Substitutions in a nanobody designed against a Methanomicrobiales endonuclease

Target, an endonuclease from Methanomicrobiales (possibly a single domain): MPANYPAGRATEFEAKRILEREGYQVMRAVSPAPFDLIAWKNSKEILCLVVRRSKAVSISGYSGAVSELSELIKEGRAPGKCQFWIRYPLIWKRFLILPGGALLLEEGKDARDQICT

Starting nanobody, numbered sequentially and not by an antibody scheme: QVQLVESGGGLVQAGGSLRLSCAASGFTVSTSNMWWYRQAPGKEREWVAAIHGGEGSTWYADSVKGRFTISRDNAKNTVYLQMNSLKPEDTAVYYCNVLPPVSEDELASYWGQGTQVTVSA

Computed backbone of the complex, before any changes:
Amino acid sequence: MPANYPAGRATEFEAKRILEREGYQVMRAVSPAPFDLIAWKNSKEILCLVVRRSKAVSISGYSGAVSELSELIKEGRAPGKCQFWIRYPLIWKRFLILPGGALLLEEGKDARDQICT
Amino acid sequence: QVQLVESGGGLVQAGGSLRLSCAASGFTVSTSNMWWYRQAPGKEREWVAAIHGGEGSTWYADSVKGRFTISRDNAKNTVYLQMNSLKPEDTAVYYCNVLPPVSEDELASYWGQGTQVTVSA
């Protein structure tokens, strides 16, 4: 599976729904772009999101895409905070992209794992 | 280079209307994601409206839905914010913000200098 291809539209839609529940408005990035989704709310900084789907590939398997985003951040060219989300069969992993690489923020259950209390 | 120049602000009575313009140069409006934000003194900046570069889909903050309309004129390379039924709470400096389509060499977002809107009771 090519490492830089985006997740399918269903996976992006799922990420969009998660962001909307967190209070964001969400649009797709205009091609070409190194990220798939742009999210914003009343904060001053937009969120740029790469969305991928994988059975088992860890964040290190996306090192090319991570490096592209890290370089933009180092150069002051990122339009806001950048995150990298990986959809696994049962969970999401959400990473913040920093100049030095990716930092795991959280593991999220998919929408089918129901509501927290 | 990329420039954004807002205009059309001013003093208006409550219930009145204004149209703000954001004239763009150095990039093409019809292929760029664009936002209007506003900031009142002593408050955090808040988004007001957005338009998607390709599709032209629009989004609005709840506080302005039904009163404000974002639009673009591709021939003039300009984005507008039509503001109707203005309230004193709409008083702010209004900024346009753009994220142009990305080449690998250019991904920064850009802001204009802002235009003041003052709505008197």
């Amino acid at each position: 599976m090519p490492a830089n291809y985006p997740a399918g539209r269903a996976t992006e839609f799922e990420a969009k729904r998660i962001l909307e529940r967190e209070g964001y408005q969400v649009m797709r990035a205009v091609s070409p772009a190194p990220f798939d989704l742009i999210a914003w709310k009343n904060s001053k900084e937009i969120l740029c999101l790469v969305v991928r789907r994988s059975k088992a590939v860890s964040i290190s398997g996306y090192s090319g895409a991570v490096s592209e985003l890290s370089e933009l951040i180092k150069e002051g060219r990122a339009p806001g905070k950048c995150q990298f989300w990986i959809r696994y069969p049962l969970i999401w992993k959400r990473f913040l992209i920093l100049p030095g690489g990716a930092l795991l923020l959280e593991e999220g259950k998919d929408a089918r794992d129901q509501i927290c209390t | 280079q990329v420039q954004l120049v807002e205009s059309g602000g001013g003093l208006v009575q409550a219930g009145g209307s204004l149209r703000l313009s954001c004239a763009a140069s150095g990039f093409t409006v019809s292929t760029s994601n664009m936002w209007w934000y506003r900031q009142a003194p002593g408050k955090e900046r808040e988004w007001v409206a957005a338009i998607h570069g390709g599709e032209g889909s629009t989004w609005y903050a709840d506080s302005v839905k039904g009163r404000f309309t974002i639009s673009r004129d591709n021939a003039k390379n300009t984005v507008y914010l039509q503001m109707n039924s203005l309230k004193p709470e709409d008083t702010a400096v209004y900024y346009c913000n753009v994220l142009p389509p990305v080449s690998e060499d250019e991904l920064a977002s850009y802001w204009g200098q802002g235009t003041q809107v003052t709505v008197s009771a």

All structures and outcomes below were predicted computationally, and none was tested experimentally.

1. The variant H52L, L99E, E104R ranked far lower than the starting design, which remained the incumbent. Binder H52 had rested against target M27 and V30 and hydrogen-bonded to the R28 backbone, binder L99 had met target F35, I38 and P79, and binder E104 had made a backbone hydrogen bond to target R77. The variant could not be placed reliably. Losing the histidine's hydrogen bond and burying a charge among nonpolar residues were both plausible causes.

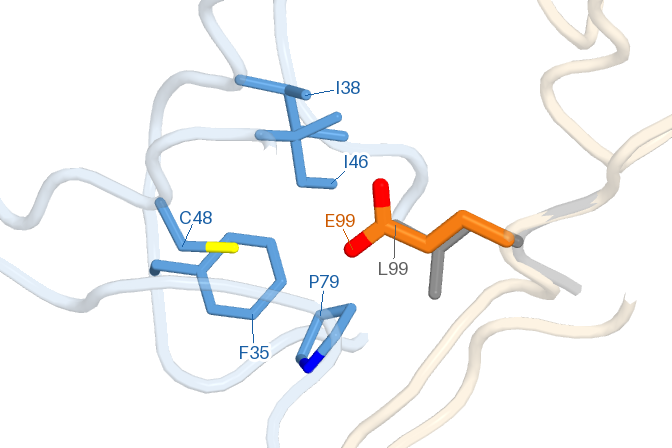
L99E near target F35, I38, I46 and P79, overlaid on the earlier pose, with the old side chain gray, the new one orange and target residues blue. In every panel, a dashed line is a polar contact in that particular model; a bond that most other predictions lack is treated as absent in the text.

2. N33R with G53L gave a much poorer predicted binder. Binder N33, in CDR1, had lain against target M27, while binder G53, in CDR2, had grazed target V30. No dependable binding mode emerged, perhaps because the larger side chains lacked room.

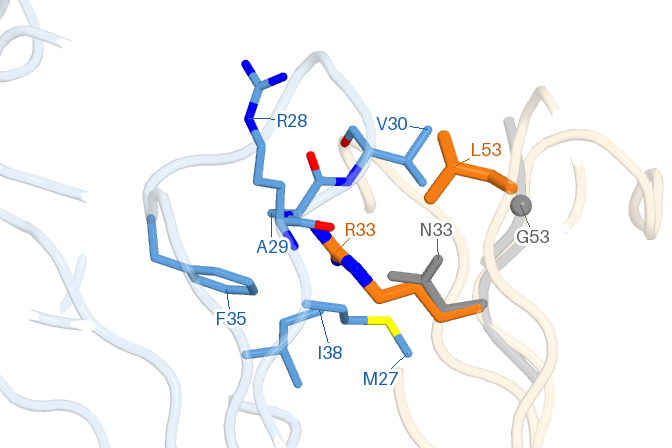
N33R and G53L on the earlier pose, beside target M27, R28, A29 and V30.

3. A variant carrying S103Y, D105E and S109Q, all in CDR3, was predicted to bind more tightly and became the incumbent. Binder Y103 reached target P32, whereas the serine had had no stable partner, and binder E105 gave up the aspartate's marginal contact with target R77. Binder S109 had simply leaned on target P79, but Q109 hydrogen-bonded to its backbone and lay against target I46. The added reach at 103 or 109 probably helped, although their contributions were not separated.

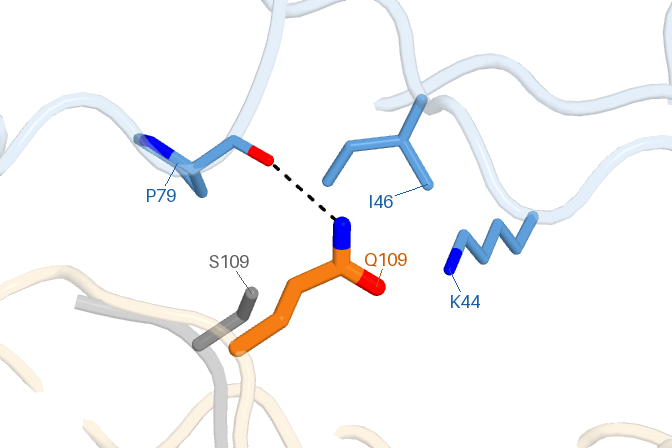
S109Q with target K44, I46 and P79.

4. With N33Q and G54H, the design ranked far below the incumbent. Binder N33 had contacted target M27, and binder G54 had only brushed target V30; the variant's position was uncertain. Glutamine keeps the amide of asparagine, so either its extra length or the loss of the flexible glycine may have been responsible.

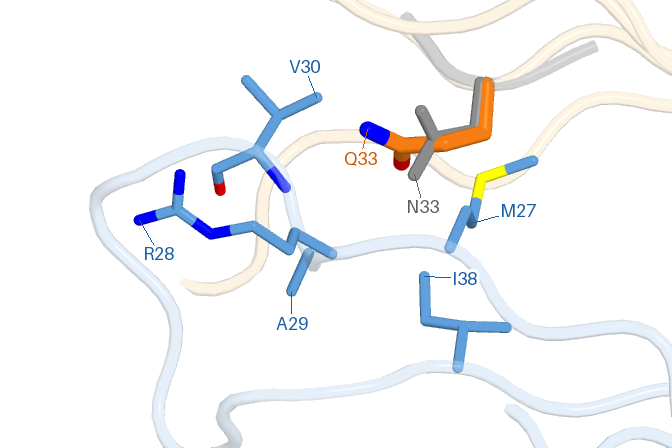
N33Q overlaid on the earlier pose, near target M27, R28 and V30.

5. Predicted binding was much weaker with G53F and E55T. These binder positions had made only glancing contacts, with target V30 and R28 respectively, yet the variant had no convincing placement. Such slight contacts did not explain the result, though CDR2 may have depended on glycine for its shape.

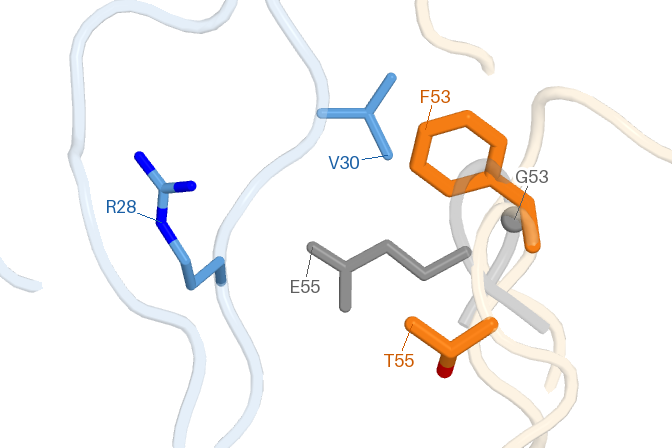
G53F and E55T with target R28 and V30.

6. The pair N33S and G53Y also ranked far lower. No reliable complex replaced the one in which binder N33 met target M27 and binder G53 skirted target V30. Serine may have been too short to stand in for asparagine, or the tyrosine too bulky for CDR2.

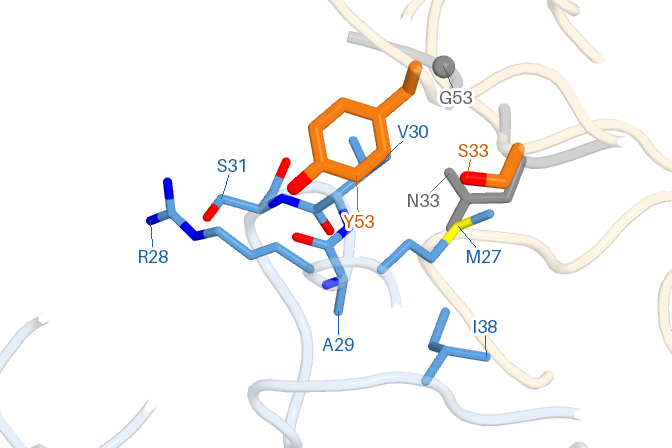
N33S and G53Y placed on the earlier pose, near target M27, V30 and S31.

7. Combining H52L, Y103G and Q109S produced a far poorer predicted binder, with no well-defined pose. The substitutions removed the side chains that had engaged target M27, R28 and V30 (binder H52), target P32 (binder Y103), and target I46 and P79 (binder Q109). Because the starting design had been placed on the target with serines at 103 and 109, H52L was the likeliest cause, though unproven.

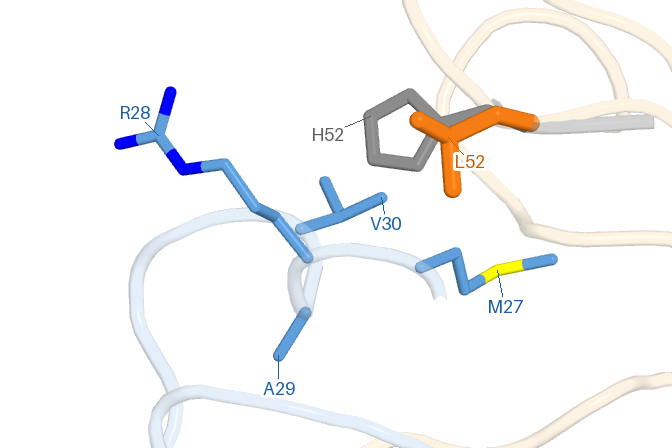
H52L superimposed on the earlier pose, with target M27, R28, A29 and V30.

8. The T31N, G53R variant was predicted to bind much more weakly. Both original binder residues had been at the fringe of target V30, and the new complex was unresolved. Like leucine, phenylalanine and tyrosine before it, arginine at 53 accompanied a large drop, suggesting that the position tolerated little bulk.

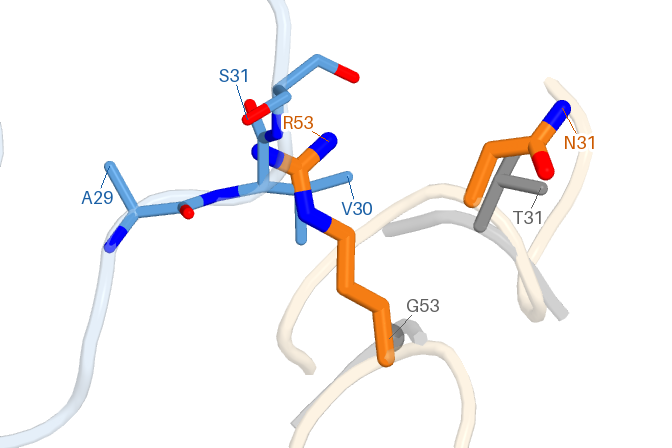
G53R and T31N on the earlier pose, next to target A29, V30 and S31.

9. H52F and A108P together ranked far lower. Binder H52 had hydrogen-bonded to the target R28 backbone beside M27 and V30, and binder A108 had lightly touched target R77 and P79. The variant did not settle into a trustworthy pose. Phenylalanine retains a ring but cannot make the histidine's hydrogen bond, while proline could have distorted CDR3.

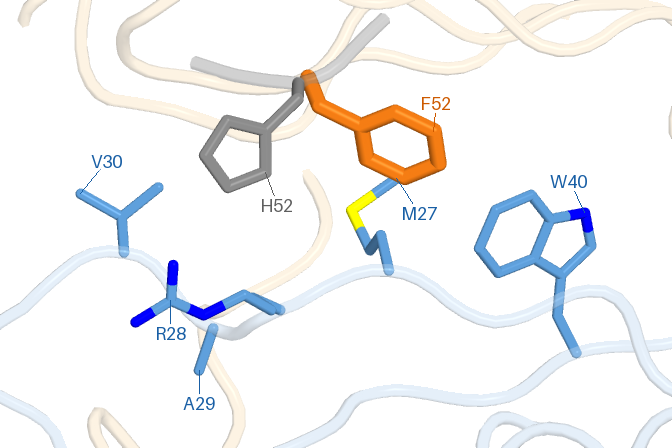
H52F overlaid on the earlier pose, among target M27, R28, V30 and W40.

10. Pairing N33Q with G54D again gave a much poorer predicted binder. The contacts of binder N33 with target M27 and, faintly, of binder G54 with target V30 gave way to an uncertain complex. Since this variant and variant 4 both lengthened residue 33 and replaced G54, the two effects remained entangled.

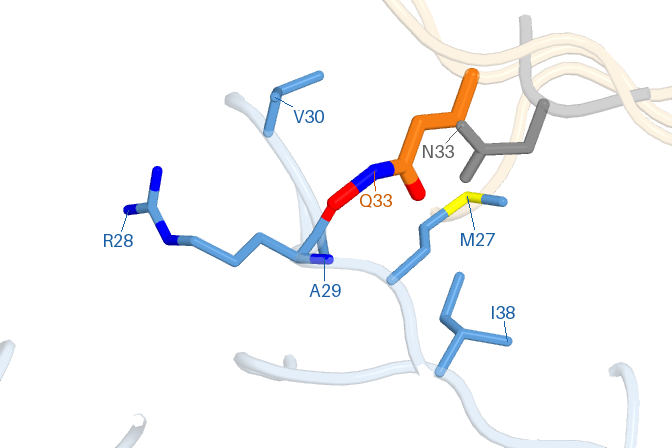
N33Q with target M27, R28, A29, V30 and I38.

11. A variant with T31V, L99A and Q109E fell far below the incumbent in rank and had no credible placement. Binder T31 had been peripheral to target V30, but binder L99 had covered target I38 and P79, and binder Q109 had met target I46 and the P79 backbone. Alanine probably left a hydrophobic gap, and glutamate cannot ordinarily donate a side-chain hydrogen bond to a backbone carbonyl.

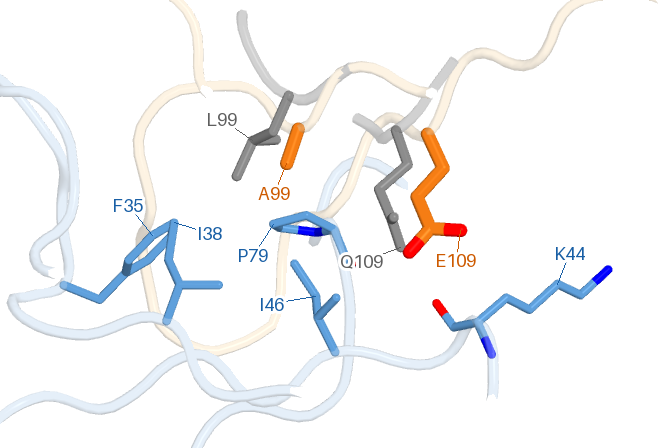
L99A and Q109E on the earlier pose, near target I38, K44, I46 and P79.

12. W59K with L99I was predicted to bind more tightly, and this variant became the incumbent. Binder K59 kept the tryptophan's contacts with target M27 and W40, presumably through its aliphatic stem. Binder I99 stayed on target P79 but met I46 in place of I38. Elsewhere, binder N33 gained a hydrogen bond to the target R28 backbone and binder A50 reached target M27, while binder H52 left target V30 and binder V102 left target P32. A closer fit to the target's strands may have underlain the gain, which could not be assigned to either substitution.

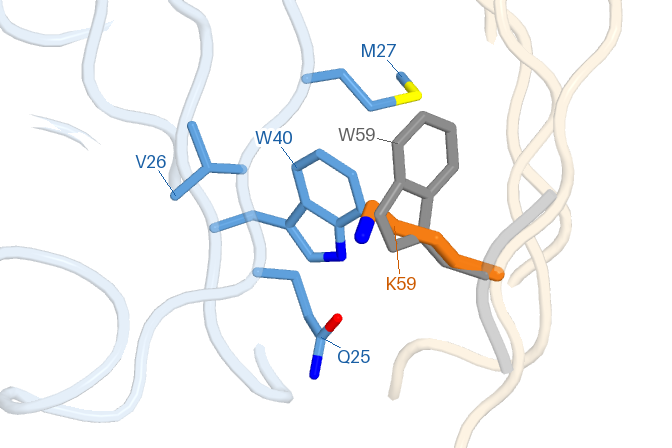
W59K with target Q25, V26, M27 and W40.

13. I99V and L107K yielded a poorer predicted binder. Binder V99 retained target P79 but lost I46, and binder K107 found no lasting partner where leucine had covered target P34, F35 and P79. The hydrogen bond from binder N33 disappeared, as did the contacts of binder Y103 with target P32 and binder E106 with target R77. Binder K59 also came near the like-charged target K16. New contacts from binder V102 to target P34 and L72 apparently did not make up for the lost nonpolar coverage.

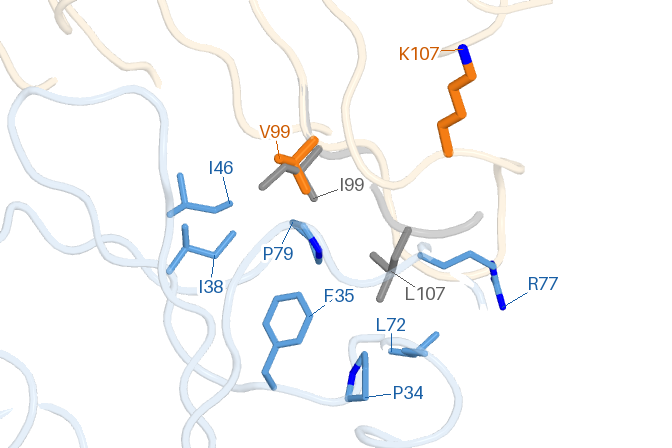
I99V and L107K with target P34, F35, I46 and P79.

14. The combination N33S, A50F and G54N ranked much lower and could not be positioned with confidence. Binder N33 had engaged target M27 and the R28 backbone, binder A50 had sat against target M27 and W40, and binder G54 had skimmed target V30. A phenyl ring probably overfilled the space occupied by alanine, although either other substitution might have sufficed.

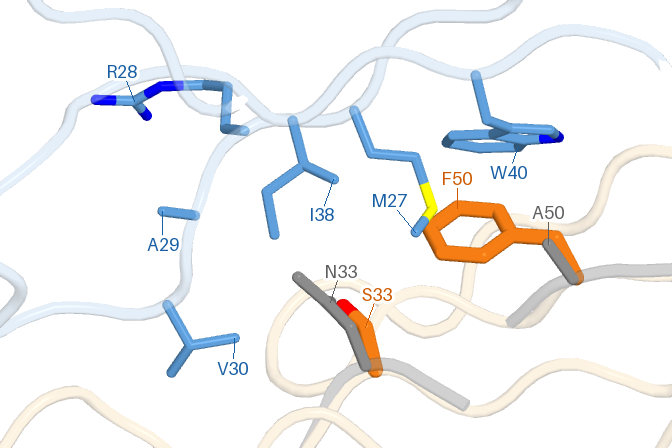
N33S and A50F laid over the earlier pose, with target M27, R28, I38 and W40.

15. With Y103K and L107W, the design ranked higher and replaced the incumbent. Binder K103 made no persistent contact where tyrosine had met target P32. Binder W107, in place of a leucine on target P34, F35 and P79, spread over P32, A33, P34 and F35 and formed a main-chain hydrogen bond with target R77. Binder I99 also reached target I38, and binder E105 gained a backbone hydrogen bond to target R77. The broad indole ring on this proline-rich loop was the likelier source of the gain, but was not tested alone.

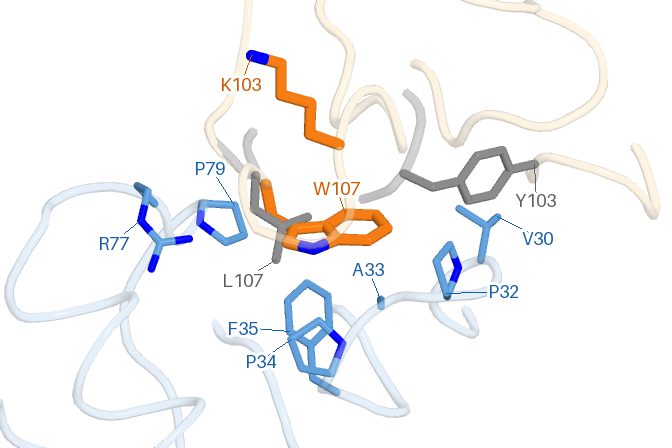
L107W and Y103K with target P32, A33, P34, F35 and R77.

16. N33D plus G53F was predicted to bind far more weakly, and no reliable pose was obtained. Binder N33 had lain on target M27 and hydrogen-bonded to the R28 backbone, with binder G53 at the edge of target V30. Aspartate preserves the size of asparagine but replaces its hydrogen-bond donor with a charge. That may have mattered, as may the renewed bulk at 53.

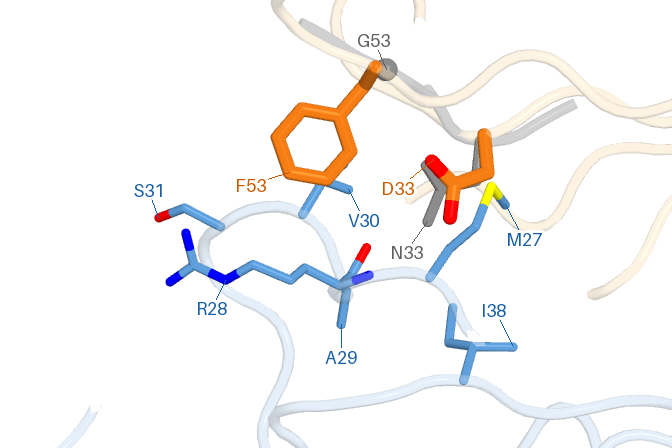
N33D and G53F on the earlier pose, beside target M27, R28 and V30.

17. The W107Y, Q109L variant was a much poorer predicted binder. Binder Y107 kept target A33, P34 and a backbone hydrogen bond to R77, but lost P32 and F35. Binder L109 touched only target P79, whereas glutamine had also met I46 and hydrogen-bonded to the K44 and P79 backbones. Binder Y37 lost its hold on target S43 and K44, while binder K59 gained target Q25. The smaller ring and the missing amide together probably loosened the interface.

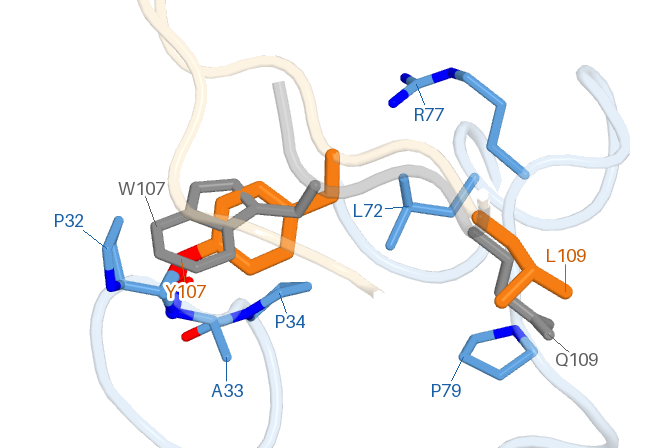
W107Y and Q109L, with the old binder laid onto the new pose, near target P32, P34, R77 and P79.

The best design was variant 15, which ranked far higher than the start and had a confidently predicted interface. It carried W59K, L99I, S103K, D105E, L107W and S109Q.

Final nanobody: QVQLVESGGGLVQAGGSLRLSCAASGFTVSTSNMWWYRQAPGKEREWVAAIHGGEGSTKYADSVKGRFTISRDNAKNTVYLQMNSLKPEDTAVYYCNVIPPVKEEEWAQYWGQGTQVTVSA

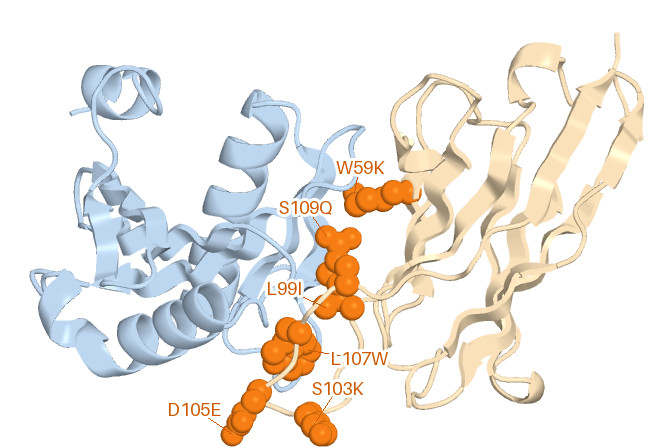
The final complex, with the target pale blue, the binder pale orange and side chains differing from the start shown as orange spheres.

The predictions favored nonpolar coverage of the target's strands, combined with hydrogen bonds to its backbone. Target M27, I38 and W40 formed a hydrophobic surface for binder W35, with binder W47, the small A50 and K59 also meeting W40. Binder N33 and H52 both lay on target M27 and hydrogen-bonded to the R28 backbone, which appeared to call for these compact polar side chains. Framework residues Y37, W47 and W111 of the binder held the target's N42–K44 loop.

In CDR3, the predictions favored leucine or isoleucine at 99 against target I38 and P79, tryptophan at 107 across target P32–F35, and glutamine at 109 to reach the target K44 and P79 backbones. Binder residues 105, 107 and 108 made backbone hydrogen bonds with target R77, while position 103 accepted varied side chains.

Variants ranked lower whenever they replaced binder N33, H52, G53 or G54, enlarged A50, put proline at 108, shortened or charged residue 99, put lysine at 107, or removed the amide at 109. These are the changes to avoid, with the caveat that each was tested only alongside other substitutions.